The target was a DUF3710 domain-containing protein from Streptomycetaceae, and the starting design was an 80-residue minibinder. Nothing here was measured: all structures and effects are predictions.

Target sequence: MEVRLEVADNQAVAATFVQDGSQIQLQAFASTVANLWDDVRREIKEGLLRWASREAVEEIGSLGPELIVPRAGDGEALSFVGSDGPGWFLRGVFSGLAVTPGPARDKFENVFRSTIVVRGDRVLPERAPLVLRLPLDAQIRRR

Starting design: MIDFKNENDFKKFMVQAWADPSGSLYSEDYKKVRLKPRGDKAKLSFYAKDSTTGKPSEIKTFSDPKELLKFLVENKIKAD

Predicted complex (target, then binder):
Amino acid sequence: MEVRLEVADNQAVAATFVQDGSQIQLQAFASTVANLWDDVRREIKEGLLRWASREAVEEIGSLGPELIVPRAGDGEALSFVGSDGPGWFLRGVFSGLAVTPGPARDKFENVFRSTIVVRGDRVLPERAPLVLRLPLDAQIRRR
Amino acid sequence: MIDFKNENDFKKFMVQAWADPSGSLYSEDYKKVRLKPRGDKAKLSFYAKDSTTGKPSEIKTFSDPKELLKFLVENKIKAD
């Protein structure tokens, strides 16, 4: 599994894991509320409809509430997942075969579960980007 | 380079902007342009060619998809 990083101050602030044409993109954000994923999920759903005329469906998946964007014309399917922790929020975006349940999805779900959000104790603005620590066996490529 | 000639290309890019916010837009007058949609707003950040700070030199905000598309086309801002 290959990883591509977005780096700020020599630390990973976003990561994309790639295998066999499937991906998960990961970002983490500072949070001042307990249920930021609920708000972000609503924003994404409304935003996709407003800005792209693209409908999304809410479902409960193995990682909790999930937002599924079905294939539409030549627009590829996507899936959004999220996890709230103390003072932080982690978002994942699946593409390719990983959008639907199966072996590809399972591998990327393990990546999501294994990702560590480095929050610390500093006061940060709502949704400020946070540092990620990633699984050790991934090949790393900068973006 | 993708030119925003029609609504379908714009809509596909907007989906990608939600999925992967690291994407950049091309402009002849800037080093790069970034688009960040946020609910009912979309923000364009413009980065000057001579900038060494990594901070935008100009920011524009849009609430209407048609106005954003018109702005991108009129200012020859394209997807990479």

The binder's first helix lay against the target helix spanning E43 to A52. Binder W18 rested on target E43, I44, G47 and L48, while binder M14, A42, P65 and L68 gathered around target W51. Binder residues 18 and 19 made backbone hydrogen bonds to target R91, and binder K12 formed a salt bridge with target D74.

## Round 1

K11Y and A19Q, in the binder's first helix, were predicted to strongly disfavor binding. K11 had rested against target A52 and S53, and A19 had bonded to target R91. The variant could not be placed reliably, so its contacts were unknown and neither mutation could be singled out. The starting design remained the running best.

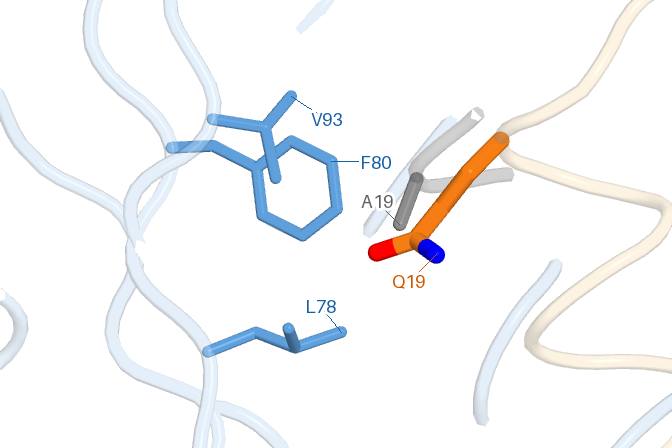
A19Q near target L78, F80 and V93, with the old side chain gray, the new one orange and target residues blue. In every panel, a dashed line is a polar contact in that particular model; only those that persist from model to model count as bonds in the text.

## Round 2

The K11R, D64T, P65V variant was predicted to be an impaired binder and was dropped. R11 kept its contacts with target A52 and S53 and added a hydrogen bond to S53. T64 still only grazed target W51, and V65 lay against it as proline had. These contacts did not explain the decline, though removing proline may have loosened the start of the binder's second helix.

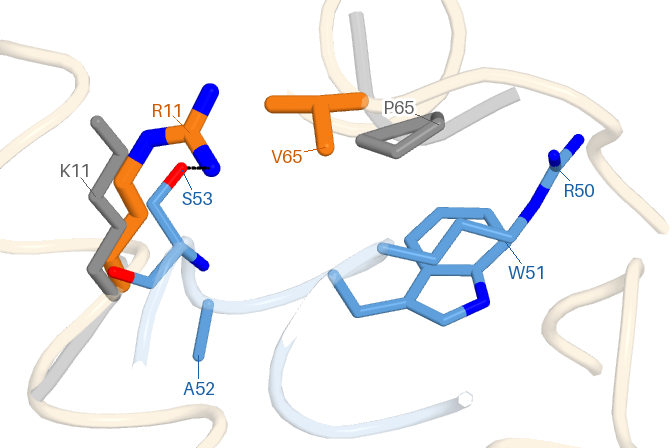
K11R and P65V with target R50, W51, A52 and S53.

## Round 3

With F10L and A19L, the modelled bond with the target was about as strong as in the running best. L10 gave up a faint touch on target W51. L19 reached target V93, and its backbone bond switched from target R91 to Q25, while binder V15 lost target L48 and R54. Gains and losses may have cancelled, and neither mutation was kept.

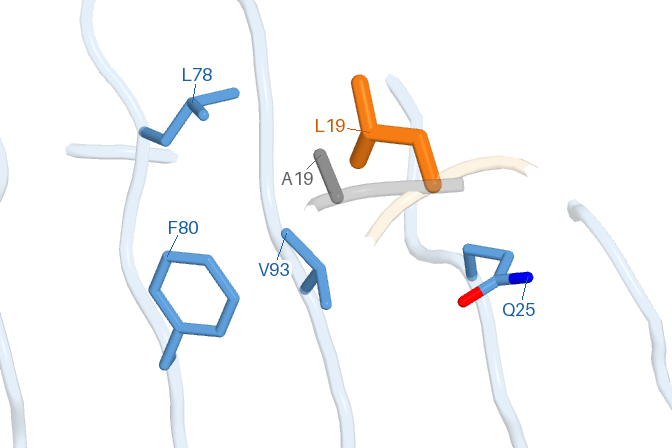
A19L with target Q25, L78, F80 and V93.

## Round 4

W18F and A42V were predicted to favor binding, and this variant became the running best. F18 kept target I44, G47 and L48 and the backbone bond to R91, exchanging E43 for W51. V42, on the binder's third strand, met target W51 as alanine had. A smaller ring and a larger aliphatic group may have fitted better around that tryptophan, though their contributions could not be separated. The gain came despite losing the salt bridge from binder R34 to target E6.

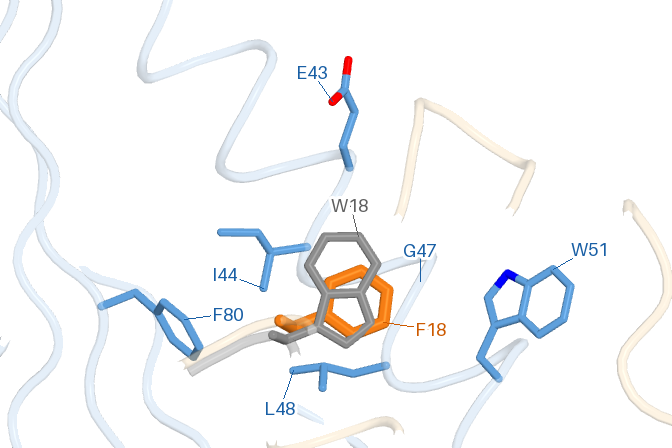
W18F with target E43, I44, G47, L48, W51 and F80.

## Round 5

The M14L, F18L, P21G variant was an equivalent binder by prediction and was not retained. L14 stayed on target W51. L18 held target G47 and L48 but lost I44, W51 and the bond to R91. G21 gave up proline's packing against target Q25 and Q27. New backbone bonds, from binder D20 to target Q27 and binder D40 to target R50, may have compensated.

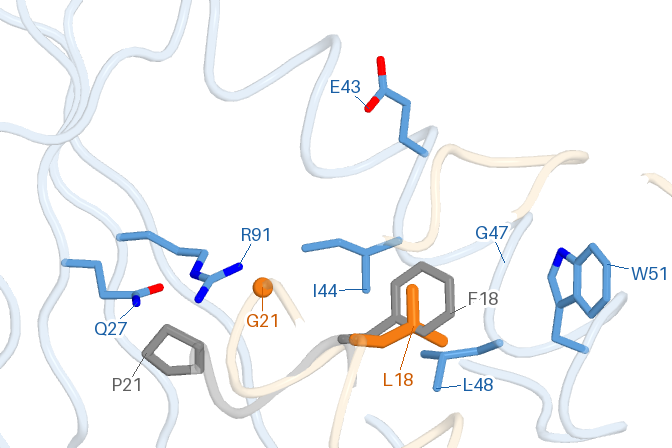
F18L and P21G with target Q27, I44, G47, L48, W51 and R91.

## Round 6

With R34K and G54N, the computed bond was about as strong as before. Neither binder position, in the second strand and a loop respectively, held a lasting contact with the target before or after, which probably explained the indifference. The running best stood.

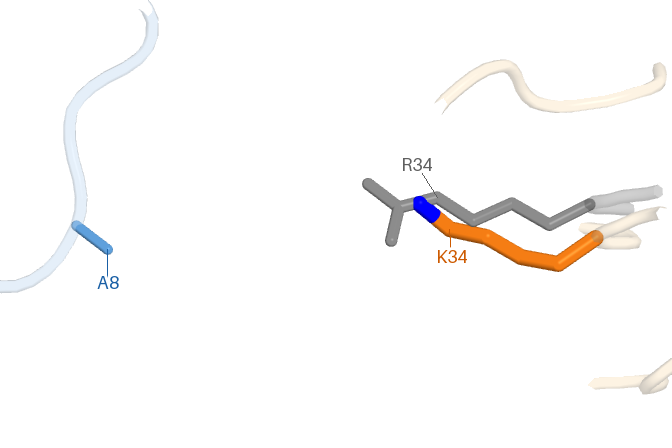
R34K with target A8.

## Round 7

M14W and K41L were predicted to disfavor binding heavily and were discarded. W14 still lay against target W51, while L41 lost lysine's slight touch on it. Binder F10 moved into contact with W51 and binder F18 lost it. The bulky indole may have crowded the packing there, but K41L could have shared responsibility.

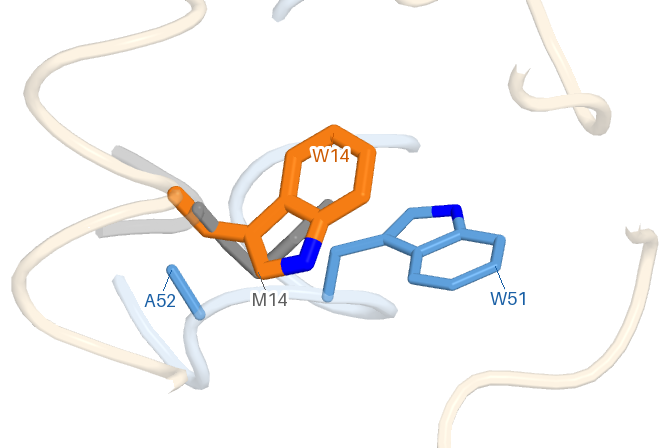
M14W beside target W51 and A52.

## Round 8

The K12G, A19S, P65R variant was predicted to be a poorer binder and was set aside. G12 lost the salt bridge with target D74. S19 stayed against target F80 but lost the backbone bond to R91, and R65 kept target W51 but not R50. Glycine may also have destabilized the first helix. This was the second decline involving P65, though again with other mutations present.

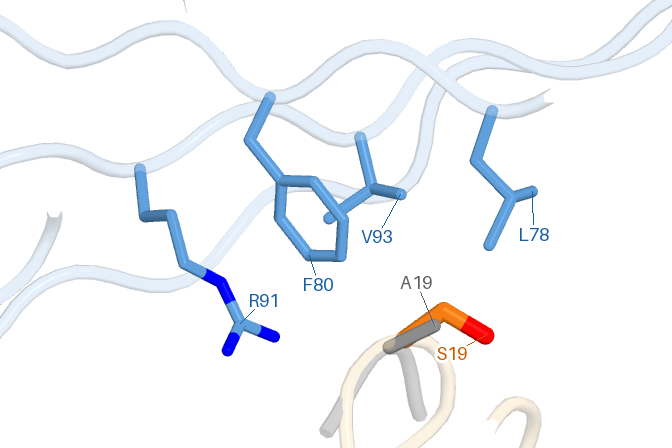
A19S with target L78, F80, R91 and V93.

## Round 9

With R38D and G54N, the expected bond was roughly as strong as in the running best, which stayed in place. Neither position engaged the target consistently in either design, so reversing the charge at binder position 38 apparently cost little. Binder P65 lost its contact with target R50 without evident penalty.

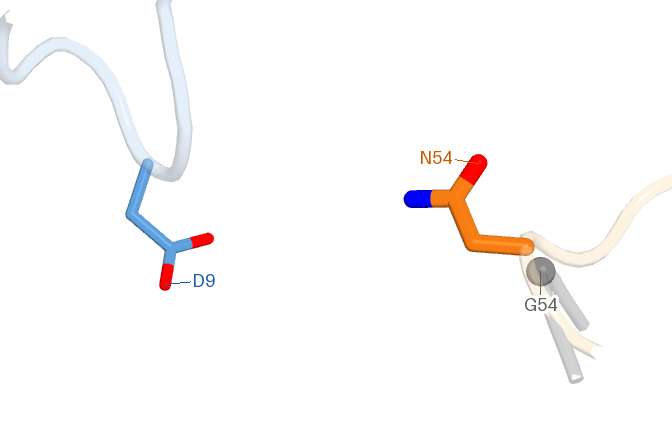
G54N with target D9.

## Round 10

M14F, F18N and D20F had a neutral predicted influence on binding and were not kept. F14 spread from target W51 onto G47, L48 and A52, while N18 retained only the backbone bond to R91. F20 traded a hydrogen bond to target Q25 for packing against it. The ring at position 14 seemed to cover part of the surface vacated by F18, suggesting that either position could supply this nonpolar contact.

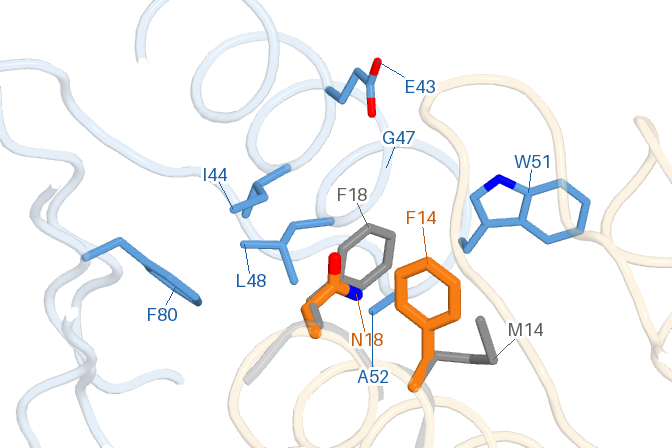
F18N and M14F with target I44, G47, L48, W51 and A52.

## Round 11

The F10L, D20N variant was computed to be an equivalent binder, leaving the running best unchanged. L10 again lost the light touch on target W51. N20 preserved aspartate's hydrogen bond to target Q25, suggesting that this bond did not need a negative charge.

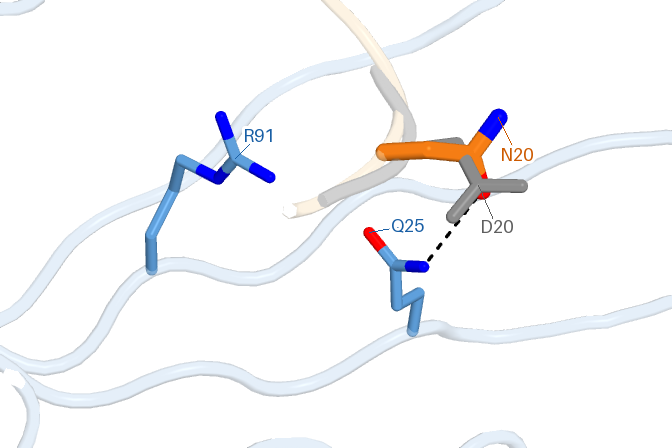
D20N with target Q25 and R91.

## Round 12

With M14L and V15P, the predicted bond was far weaker than in the running best, and the pair was dropped. M14 had lain against target W51, and V15 against target L48 and R54, but no dependable arrangement emerged for the variant. Since M14L had been tolerated in round 5, the likelier cause was proline, which lacks a backbone NH and could have disrupted the first helix.

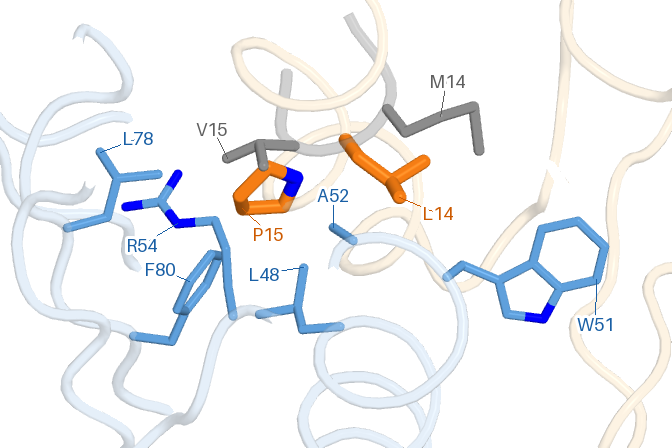
V15P and M14L with target L48, W51, A52 and R54.

## Round 13

K12Q and F18Y were predicted to leave binding essentially unchanged and were not adopted. Q12 lost the salt bridge and only brushed target D74 and G75. Y18 kept target I44, G47, L48 and the bond to R91, but lost W51. The salt bridge thus looked dispensable, and its loss was probably not enough to explain round 8.

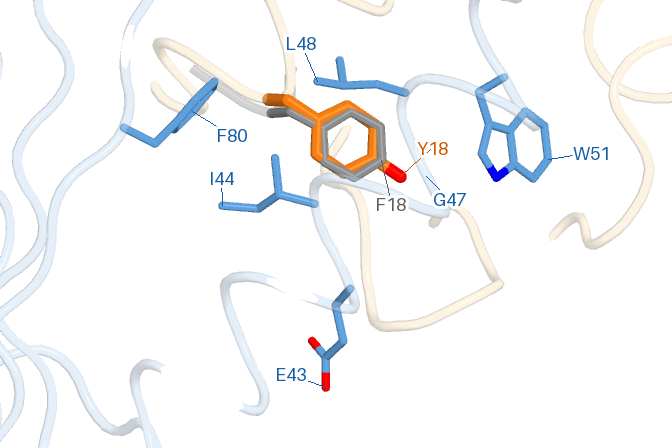
F18Y with target E43, I44, G47, L48, W51 and F80.

## Round 14

The F18G, R34Y, L68I variant was predicted to be a severely impaired binder and was discarded. Its position on the target was too uncertain to read contacts from. F18 had covered target I44, G47, L48 and W51, L68 had also met W51, and R34 had been uninvolved. Glycine plausibly emptied a nonpolar site and weakened the helix, although the other mutations could not be cleared.

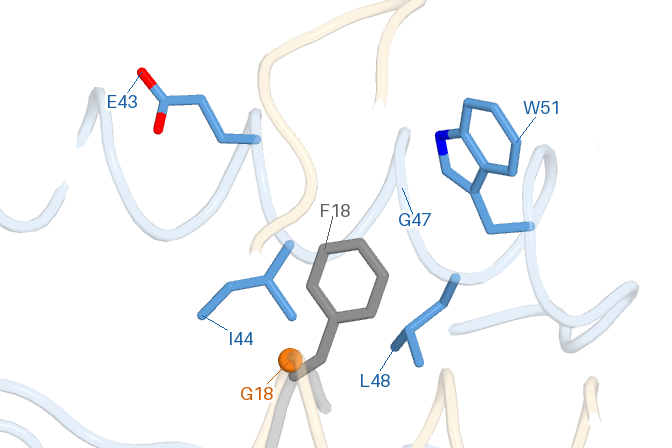
F18G with target E43, I44, G47, L48 and W51.

## Round 15

With D20N, P21N and D40I, the modelled bond was far stronger, and the variant became the running best. N20 kept the hydrogen bond to target Q25 and added a backbone bond to Q27. N21 only skimmed target Q27, F29 and R91. I40 made a backbone bond to target W51, which aspartate had merely grazed. Removing proline may have freed the backbone around position 20, and isoleucine may have suited the tryptophan's surroundings. D20N had brought no gain in round 11, so the benefit probably involved the other mutations or the combination.

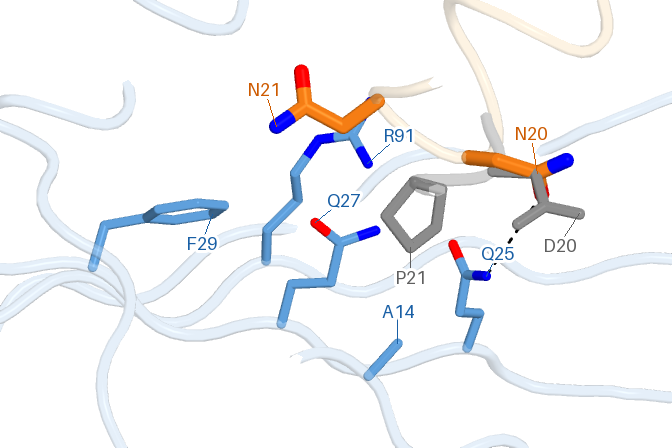
D20N and P21N with target Q25, Q27, F29 and R91.

## Round 16

M1H, Q16K and S63T were predicted to favor binding, and all were carried into a new running best. Positions 1 and 16 stayed clear of the target, and T63 kept serine's backbone bond to target R50. Elsewhere, binder F18 regained target I44, lost in the previous round, and binder R38 formed a salt bridge with target E43. Any benefit seemed indirect and could not be assigned to one mutation.

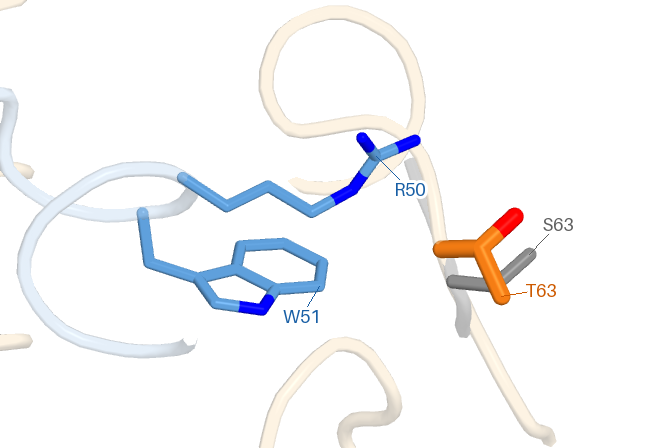
S63T with target R50 and W51.

## Round 17

The F10L, I40L, L72F variant was predicted to be an equivalent binder and was not kept. L10 lost target W51, and position 72 remained out of contact. L40 stayed against target R50, added E46, and moved its backbone bond from W51 to R50. Binder R38 lost its salt bridge with target E43, which suggested that this pairing was not essential.

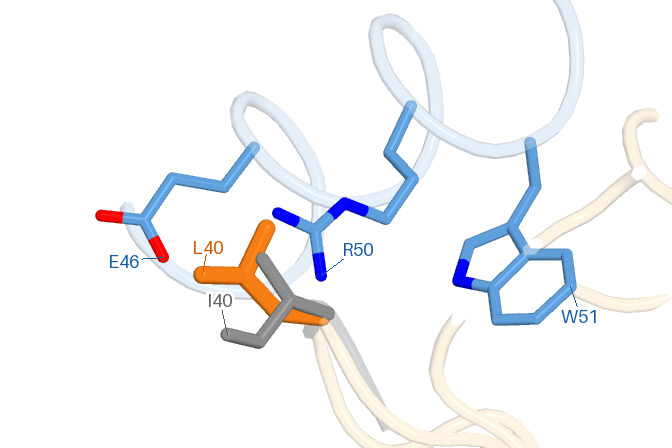
I40L with target E46, R50 and W51.

## What the predictions favored

The best design came from round 16 and carried M1H, Q16K, W18F, D20N, P21N, D40I, A42V and S63T. It was predicted to bind far better than the start, with a confidently modelled interface.

Final design: HIDFKNENDFKKFMVKAFANNSGSLYSEDYKKVRLKPRGIKVKLSFYAKDSTTGKPSEIKTFTDPKELLKFLVENKIKAD

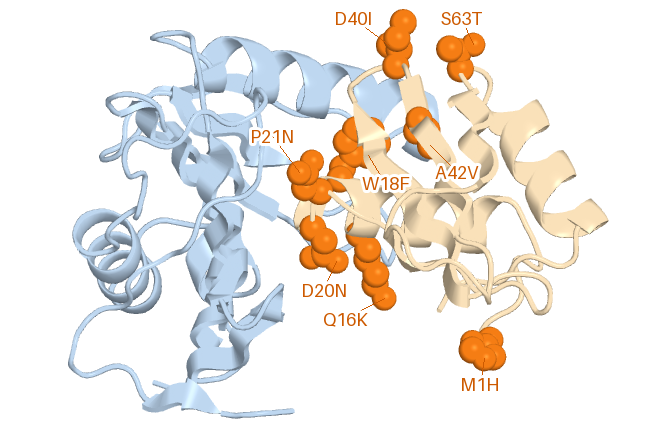
The final complex, with the target pale blue, the binder pale orange and side chains differing from the start as orange spheres.

The predictions favored a nonpolar enclosure for target W51, built from binder M14, F18, V42, P65 and L68, with F10 dispensable. Target G47 and L48 suited a ring or leucine at position 18, or phenylalanine at 14 when 18 was asparagine.

Around that core, they favored backbone hydrogen bonds: binder 18 and 19 to target R91, 20 to Q27, 39 and 40 to W51, and 63 to R50. The preferred combination had asparagines at 20 and 21 and isoleucine or leucine at 40. Individual salt bridges appeared to matter less.

Proline or glycine within the first helix, tryptophan at 14, replacement of P65, and K11Y with A19Q all accompanied poorer predicted binding. Each was tried only in combination, but these were the choices the predictions suggested avoiding.